# Substitutions in an antibody against a Pseudomonas heme-binding protein

The target is a GlcG/HbpS family heme-binding protein from Pseudomonas.

Target sequence: MILTQSCLTLDLARHCLNATLQKASELNVRVSIAIVDVGGNLIHMAHMDGAPLQSRDIALNKALTAVGFGISTSQWQSRLERCSTAVQRGLPAQPTIALFGGGEPFRLTSQVIGAIGVSGASEAIDCECALAAIARATELLDLEQ

Starting antibody Fv, with VH and VL each numbered sequentially: VH: QVQLQESGPGLVKPSETLSLTCTVSGFTDKYAEQHWVRQAPGKGLEWLGVINRQGDTNYNTPFTSRLTISVDTSKNQFSLKLSSVTAADTAVYYCARLHRTAIKHWGQGTLVTVSS VL: EIVLTQSPDFQSVTPKEKVTITCRASQSVQFYLHWYQQKPDQSPKLLIKHATTLHSGIPSRFSGSGSGTDFTLTINSLEAEDAATYYCQQTNNPPWTFGQGTKLEIK

Co-folded model of the target and the binder:
């Protein structure tokens, strides 16, 4: 049996990354951005001049977490509160997991097709930058014939 | 132009299974999903569930034990079965087609009455 | 489950006036919020997608605004044909949900 999945393309990722860079400039912050496909493969990235070194890996981890769980990484604060203490301690310790805002899945209908991760500013600003990409992707996906 | 048409019995007895078919004609986008929505008389819209081209389903929580949505791609038909019905299941049932980001096409709806 | 609460439930309005309907989400739906119009004995009709984008063929007197948890549908010069029930819908997280509806009638 073969699985067929819709995946975010590099062309769409370029438009989305540009939207995030524009938002970051408007907010006067320096961030790292990672965009992954549905399989978690990095397909596009940027590290703004002056962004913190650690932001590159954190942005990727936010993208991987968002595509892997299929939800915004900002939702994890409340979700962890409903988990056992073993999960609350164990899940954040796993490699490639970032359970705080700045990771957002891309969707087409009910399906996740990829994700973006943004890191380098406050959690709230990282979320705003990531959501600019989501808005751009939704605009473009709705217009395609 | 995409057109959707619901069909099935308009009267179902309590405790039996409500069974409806939605036939889709016209253009079929590979990203399109088929949704079922109902509206009790004088009430608002209630989302029941969805099926995609691969047959993957997602059901609204109150219906997970009673609802089955299926697809016959060879006939462009989508089916809804709701088991163990009561008078509370009396409603107009719509099939609807989500095209990319929002529901753009609705069937005309079919009233199903649950009564002895 | 994300609950959408519309306000008002019912409004009697005069033609040519501006009408505002609100939809509040119990948690953020970002911009995955859509508006539908339903006239009596008809199927719903898409008006606004993604909070602000006017669907093809919908008159420009309709507009949408908001993001996150608070959204507004505005009819900038009500026409008699706009008498209908209006629903918001979120598609951010399953299960997808609708608001309870706002019925507009003409005075």
């Amino acid at each position: 049996m073969i699985l067929t999945q819709s995946c975010l393309t590099l062309d769409l990722a370029r438009h989305c990354l540009n939207a995030t860079l524009q938002k970051a400039s408007e907010l006067n912050v320096r961030v790292s951005i990672a965009i992954v496909d549905v399989g978690g493969n990095l397909i596009h990235m940027a590290h703004m001049d002056g962004a913190p070194l650690q932001s590159r890996d954190i942005a990727l981890n936010k993208a991987l977490t968002a595509v892997g769980f299929g939800i915004s990484t900002s939702q994890w604060q409340s979700r962890l509160e409903r988990c056992s203490t073993a999960v609350q301690r164990g899940l954040p310790a796993q490699p490639t997991i970032a359970l705080f805002g700045g990771g957002e899945p891309f969707r087409l209908t009910s399906q996740v097709i990829g994700a973006i991760g943004v890191s380098g500013a406050s959690e709230a600003i990282d979320c705003e930058c990531a959501l600019a990409a989501i808005a751009r992707a939704t605009e473009l996906l709705d217009l395609e014939q | 132009q995409v057109q959707l048409q619901e069909s099935g019995p308009g009267l179902v007895k309590p405790s039996e299974t409500l069974s409806l078919t939605c036939t889709v004609s016209g253009f079929t986008d590979k990203y399109a999903e088929q949704h079922w929505v109902r509206q009790a008389p004088g009430k608002g819209l209630e989302w029941l569930g969805v099926i995609n081209r691969q047959g993957d389903t997602n059901y609204n929580t109150p219906f997970t034990s009673r609802l089955t949505i299926s697809v016959d791609t060879s006939k462009n038909q989508f089916s809804l079965k709701l088991s163990s019905v009561t008078a509370a299941d009396t409603a107009v049932y719509y099939c609807a087609r989500l095209h990319r980001t929002a529901i753009k096409h609705w069937g005309q709806g079919t009233l199903v009455t649950v009564s002895s | 489950e994300i609950v959408l609460t519309q306000s008002p439930d019912f409004q009697s309005v005069t033609p040519k006036e501006k009408v505002t309907i609100t939809c509040r989400a119990s948690q953020s739906v970002q911009f995955y919020l859509h508006w539908y119009q339903q006239k009596p004995d008809q199927s719903p009709k898409l008006l606004i997608k993604h909070a602000t984008t006017l669907h093809s063929g919908i008159p420009s007197r309709f507009s949408g605004s908001g993001s996150g948890t608070d959204f507004t549908l505005t009819i900038n010069s009500l026409e008699a044909e706009d008498a209908a029930t209006y629903y918001c819908q979120q598609t951010n997280n399953p299960p997808w949900t609708f608001g309870q509806g706002t019925k507009l009638e003409i005075k």

Every structure and change in binding described here is a prediction, not a measurement.

1. What does VH K104->N do? In the starting design, this CDR-H3 lysine forms a salt bridge with target D142. Result: computed binding is about the same, and the working design keeps lysine. Asparagine makes no lasting contact, but VH T101 now packs against target D142, which may help offset the lost charge pair.

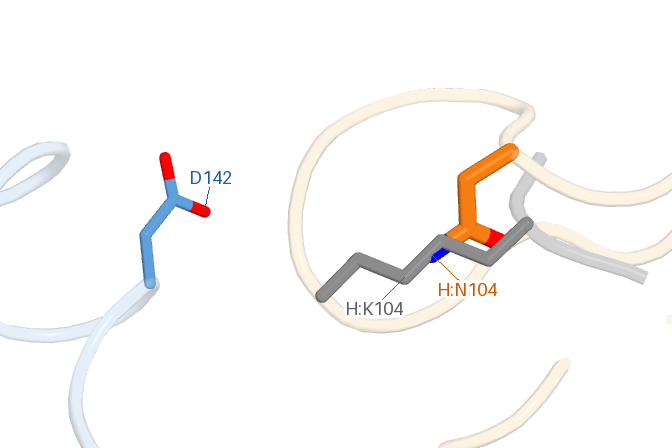
VH K104->N beside target D142, with the old side chain gray, the new one orange and the target blue. In every panel, a dashed line is a polar contact in that particular model; only those that persist from model to model count as bonds in the text.

2. How does reversing a charge with VH R100->D fare? This CDR-H3 arginine lies against target L108, E144 and Q145, and hydrogen-bonds to the backbone of target L141 and E144. Its own backbone pairs with that of target T109. Result: the mutant ranks far worse. No reliable bound structure emerges, but aspartate is probably too short for the packing and cannot donate arginine's side-chain hydrogen bonds.

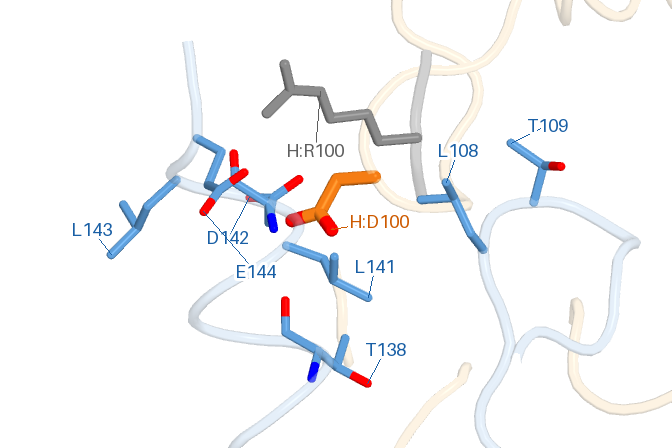
VH R100->D overlaid on the earlier pose, near target L108, T109, L141 and E144.

3. What happens with VH T101->S? The threonine, also in CDR-H3, hydrogen-bonds to D142 on a target helix. Result: computed binding falls sharply, and the antibody's placement becomes uncertain. Serine keeps the hydroxyl, so threonine's methyl group may be needed to fill space or orient that bond.

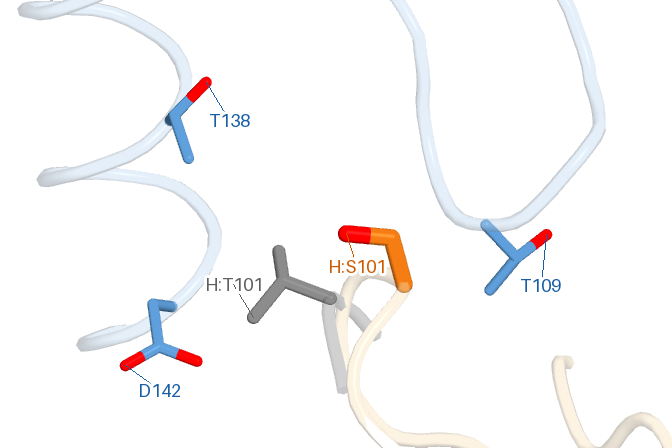
VH T101->S overlaid on the earlier pose, with target T109, T138 and D142.

4. And the larger side chain of VH T101->L? It replaces the hydroxyl that bonds to target D142 with hydrocarbon. Result: the substitution is computed to be strongly unfavorable. There is no dependable structure to inspect, but leucine cannot make that bond and may crowd the site.

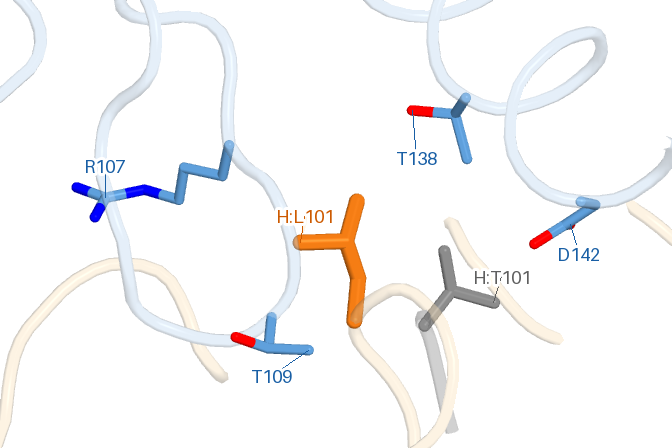
VH T101->L among target R107, T109, T138 and D142.

5. What is the effect of VL K49->Y? This framework lysine rests against target D142 and forms a salt bridge with it. Result: the mutant ranks worse, so lysine stays. The binding geometry is unresolved, though losing a positive charge beside the aspartate is a plausible cause.

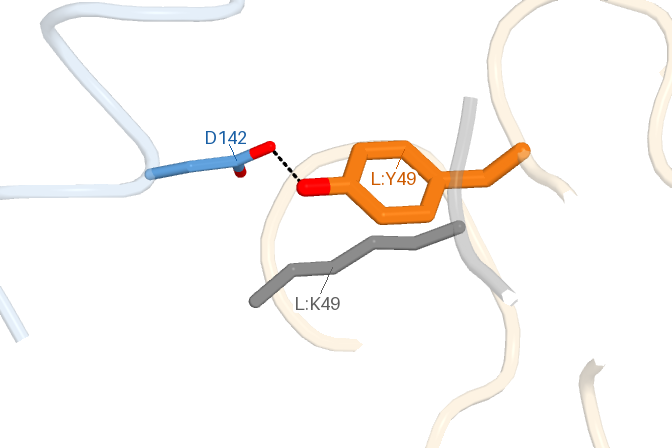
VL K49->Y next to target D142.

6. How does VH E33->Q compare? This CDR-H1 glutamate packs against the target loop residues T109 and S110, hydrogen-bonding to both and to the S110 backbone. Result: computed binding drops steeply, with no trustworthy model of the complex. Glutamine has nearly the same shape, which suggests that the loop favors a charged group with two accepting oxygens.

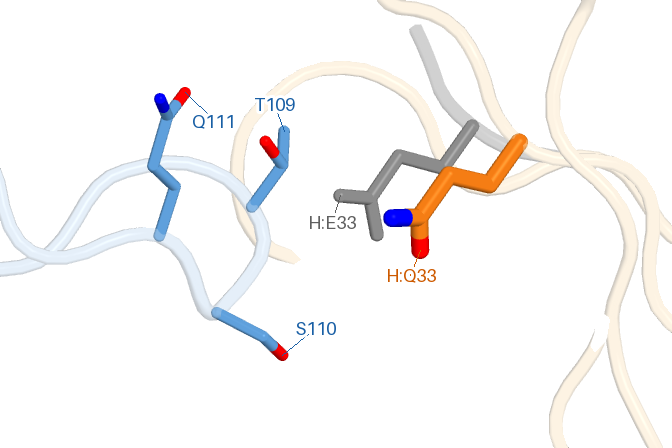
VH E33->Q with target T109, S110 and Q111.

7. What about an aromatic ring there, VH E33->Y? The same glutamate bonds to target T109 and S110 are involved. Result: this mutant ranks far worse than the working design. Its contacts cannot be assigned, but one hydroxyl on a bulky ring is unlikely to reproduce the carboxylate's network.

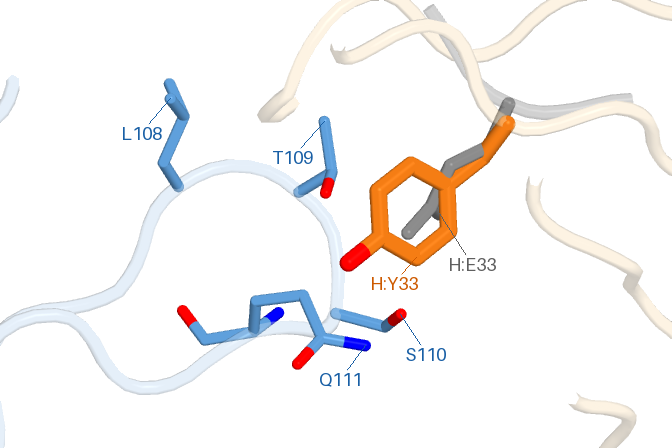
VH E33->Y placed on the earlier pose, beside target L108, T109, S110 and Q111.

8. What follows from VH Y31->H? The CDR-H1 tyrosine leans on L108 in a target strand. Result: the ranking is essentially unchanged, and tyrosine is retained. Histidine touches the same leucine, so either ring seems adequate.

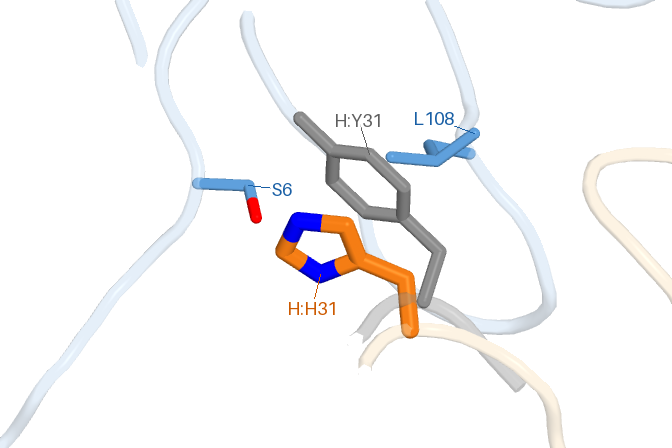
VH Y31->H near target S6 and L108.

9. How does VL P94->F fare? This CDR-L3 proline has no consistent contact with the target. Result: computed binding goes up, and the substitution enters the working design. Phenylalanine packs against target S110, while VL W96 gives up its contact there. The new ring may cover the loop better, although removing proline could also let CDR-L3 settle differently.

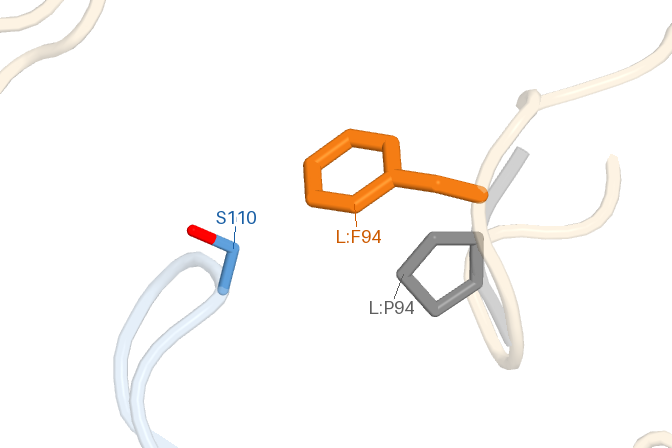
VL P94->F beside target S110.

10. What does VL K49->N do to the updated design? It puts a short, neutral amide in place of the lysine that pairs with target D142. Result: the change is computed to be unfavorable and is dropped. Asparagine hydrogen-bonds to the aspartate, VH T101 gains contact with target L141, and VL Q30 reaches target S72 and Q75, but VL F94 loses target S110. Since tyrosine also ranks worse here, the charge probably matters.

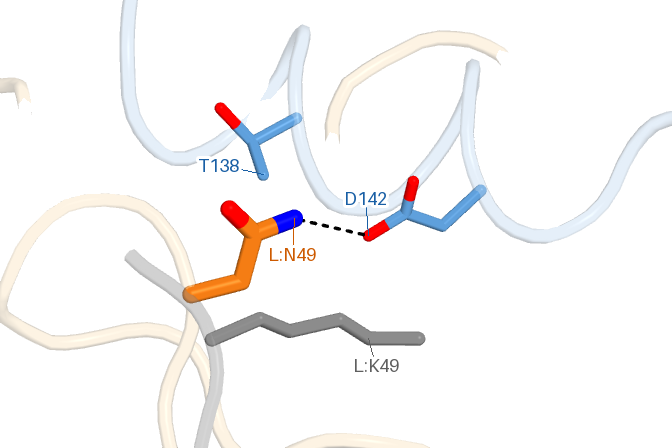
VL K49->N with target T138 and D142.

11. What about adding a positive charge with VH T101->R? In the working design, threonine touches target T138 as well as bonding to target D142. Result: the mutant ranks far worse and has no convincing bound arrangement. Arginine could in principle pair with aspartate, but together with serine and leucine, it points to a site closely fitted to threonine.

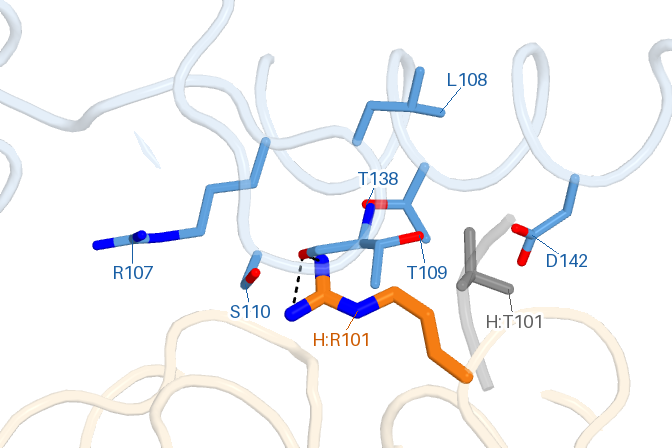
VH T101->R among target R107, T109, T138 and D142.

12. What happens with VL Q30->L? This CDR-L1 glutamine sits against target L131, and its starting hydrogen bond to target E104 is absent in the working design. Result: computed binding rises greatly, and leucine is carried forward. It keeps the contact with target L131, while VH E33 regains packing against target S110. A nonpolar side chain likely suits this helix leucine better, avoiding the cost of burying an unpaired amide.

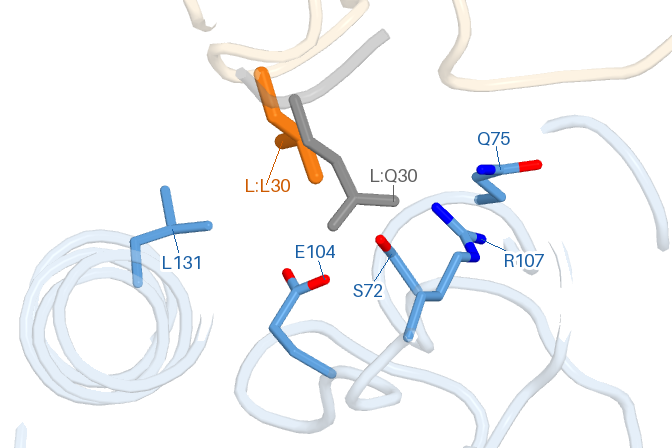
VL Q30->L with target S72, Q75, E104, R107 and L131.

13. How does the neighboring VL F31->R compare? The phenylalanine covers I134, A135 and T138 on the target helix. Result: the substitution is computed to be highly unfavorable. Arginine only grazes target A135, presumably because this largely hydrophobic patch offers little to a charged group.

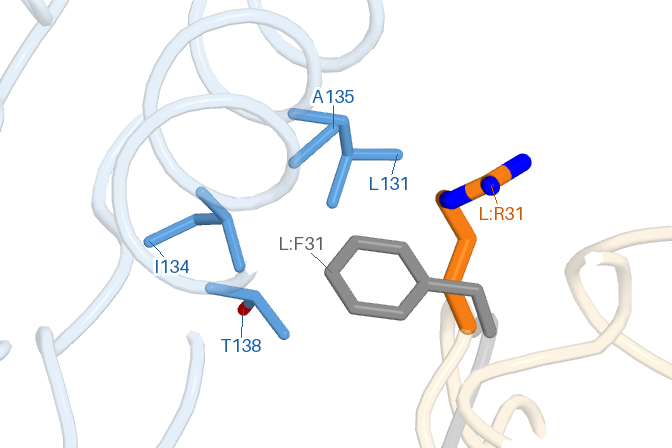
VL F31->R beside target L131, I134, A135 and T138.

14. What does exchanging positive residues, VH R100->K, do? Arginine currently packs against target L108 and E144, forms a salt bridge with the latter, and bonds to the target backbone at T109, L141 and E144. Result: computed binding goes down, so arginine stays. Lysine preserves those hydrogen bonds and the target L108 contact, but loses the packing and salt bridge at target E144. VH K104 also loses its bridge to target D142. Arginine's broad, flat tip appears to supply something beyond charge.

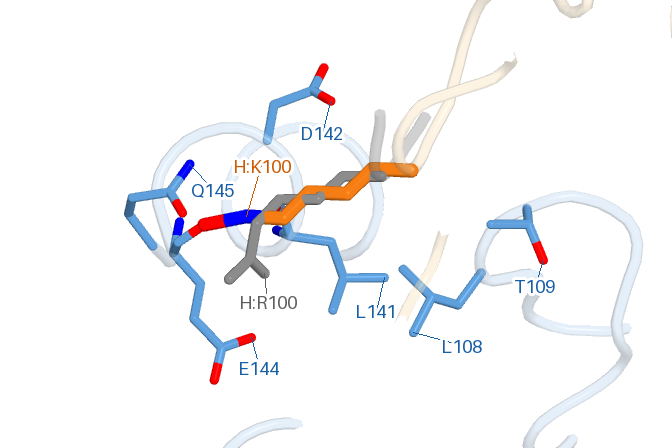
VH R100->K near target L108, T109, L141, D142 and E144.

15. What about a small polar residue, VH E33->S? Glutamate still holds target T109 and S110 through packing and hydrogen bonds. Result: the mutant ranks far worse, and its position on the target is unclear. Serine probably lacks both the reach and the charge, consistent with glutamine and tyrosine also failing to replace the carboxylate.

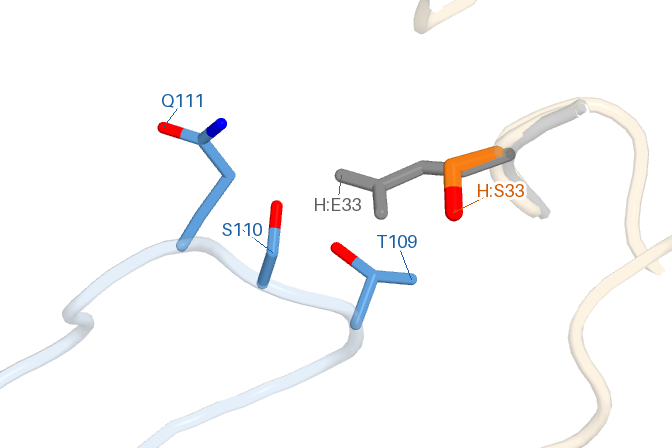
VH E33->S superimposed on the earlier pose, with target T109, S110 and Q111.

16. What is the effect of VH A32->V? This CDR-H1 alanine just brushes target T109. Result: the mutant ranks better and becomes the working design. Valine touches that threonine just as lightly, so the contacts do not explain the gain. It might steady the loop carrying VH E33.

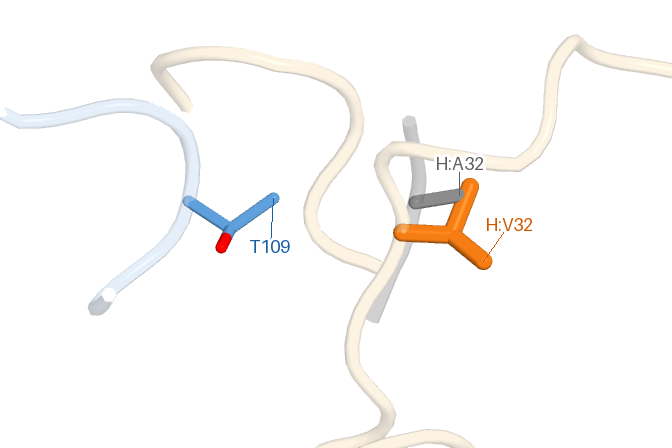
VH A32->V next to target T109.

17. How does VL N92->Q fare? This CDR-L3 asparagine hydrogen-bonds to target R107 through its own backbone. Result: computed binding holds roughly level, and asparagine stays. Glutamine keeps the bond, as expected for a main-chain interaction. VL F31 loses contact with target T138 at no evident net cost.

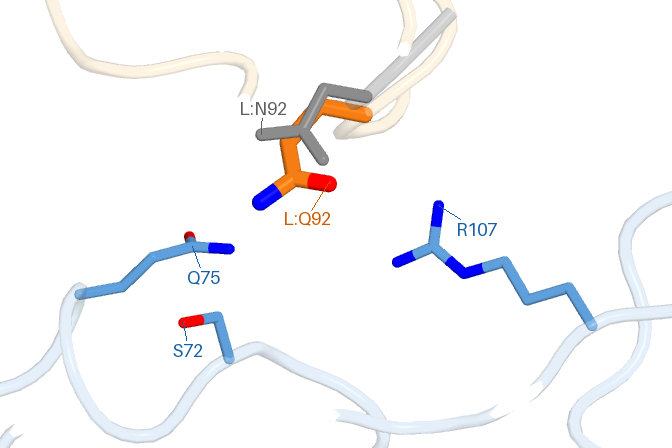
VL N92->Q with target S72, Q75 and R107.

The best design of the series carries VH A32->V + VL Q30->L + VL P94->F. It ranks far better than the start, and its interface is predicted with confidence.

Final sequence: VH: QVQLQESGPGLVKPSETLSLTCTVSGFTDKYVEQHWVRQAPGKGLEWLGVINRQGDTNYNTPFTSRLTISVDTSKNQFSLKLSSVTAADTAVYYCARLHRTAIKHWGQGTLVTVSS VL: EIVLTQSPDFQSVTPKEKVTITCRASQSVLFYLHWYQQKPDQSPKLLIKHATTLHSGIPSRFSGSGSGTDFTLTINSLEAEDAATYYCQQTNNFPWTFGQGTKLEIK

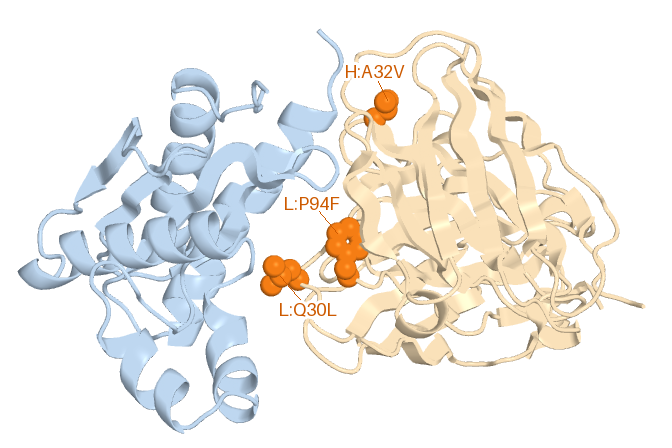
The whole final complex, with the target pale blue, the binder pale orange and side chains that differ from the start as orange spheres.

Along the target helix, the predictions favor nonpolar side chains at one end and polar ones at the other. VL L30 meets target L131, and the ring of VL F31 covers target I134, A135 and T138. Farther along, target D142 is best served by threonine at VH 101 and a positive lysine at VL 49, while its salt bridge with VH K104 appears dispensable.

Around target L108, T109 and S110, the predictions favor glutamate at VH 33 to accept hydrogen bonds, arginine at VH 100 to pack and reach the backbone of target L141, and phenylalanine at VL 94. Valine is preferred to alanine at VH 32, for unclear reasons, and VH 31 and VL 92 each tolerate the similar residue tried.

The changes to avoid, by these predictions, are putting a charge on the hydrophobic helix patch, removing the charge at VL K49, and replacing VH E33, R100 or T101, where even close chemical relatives lower computed binding.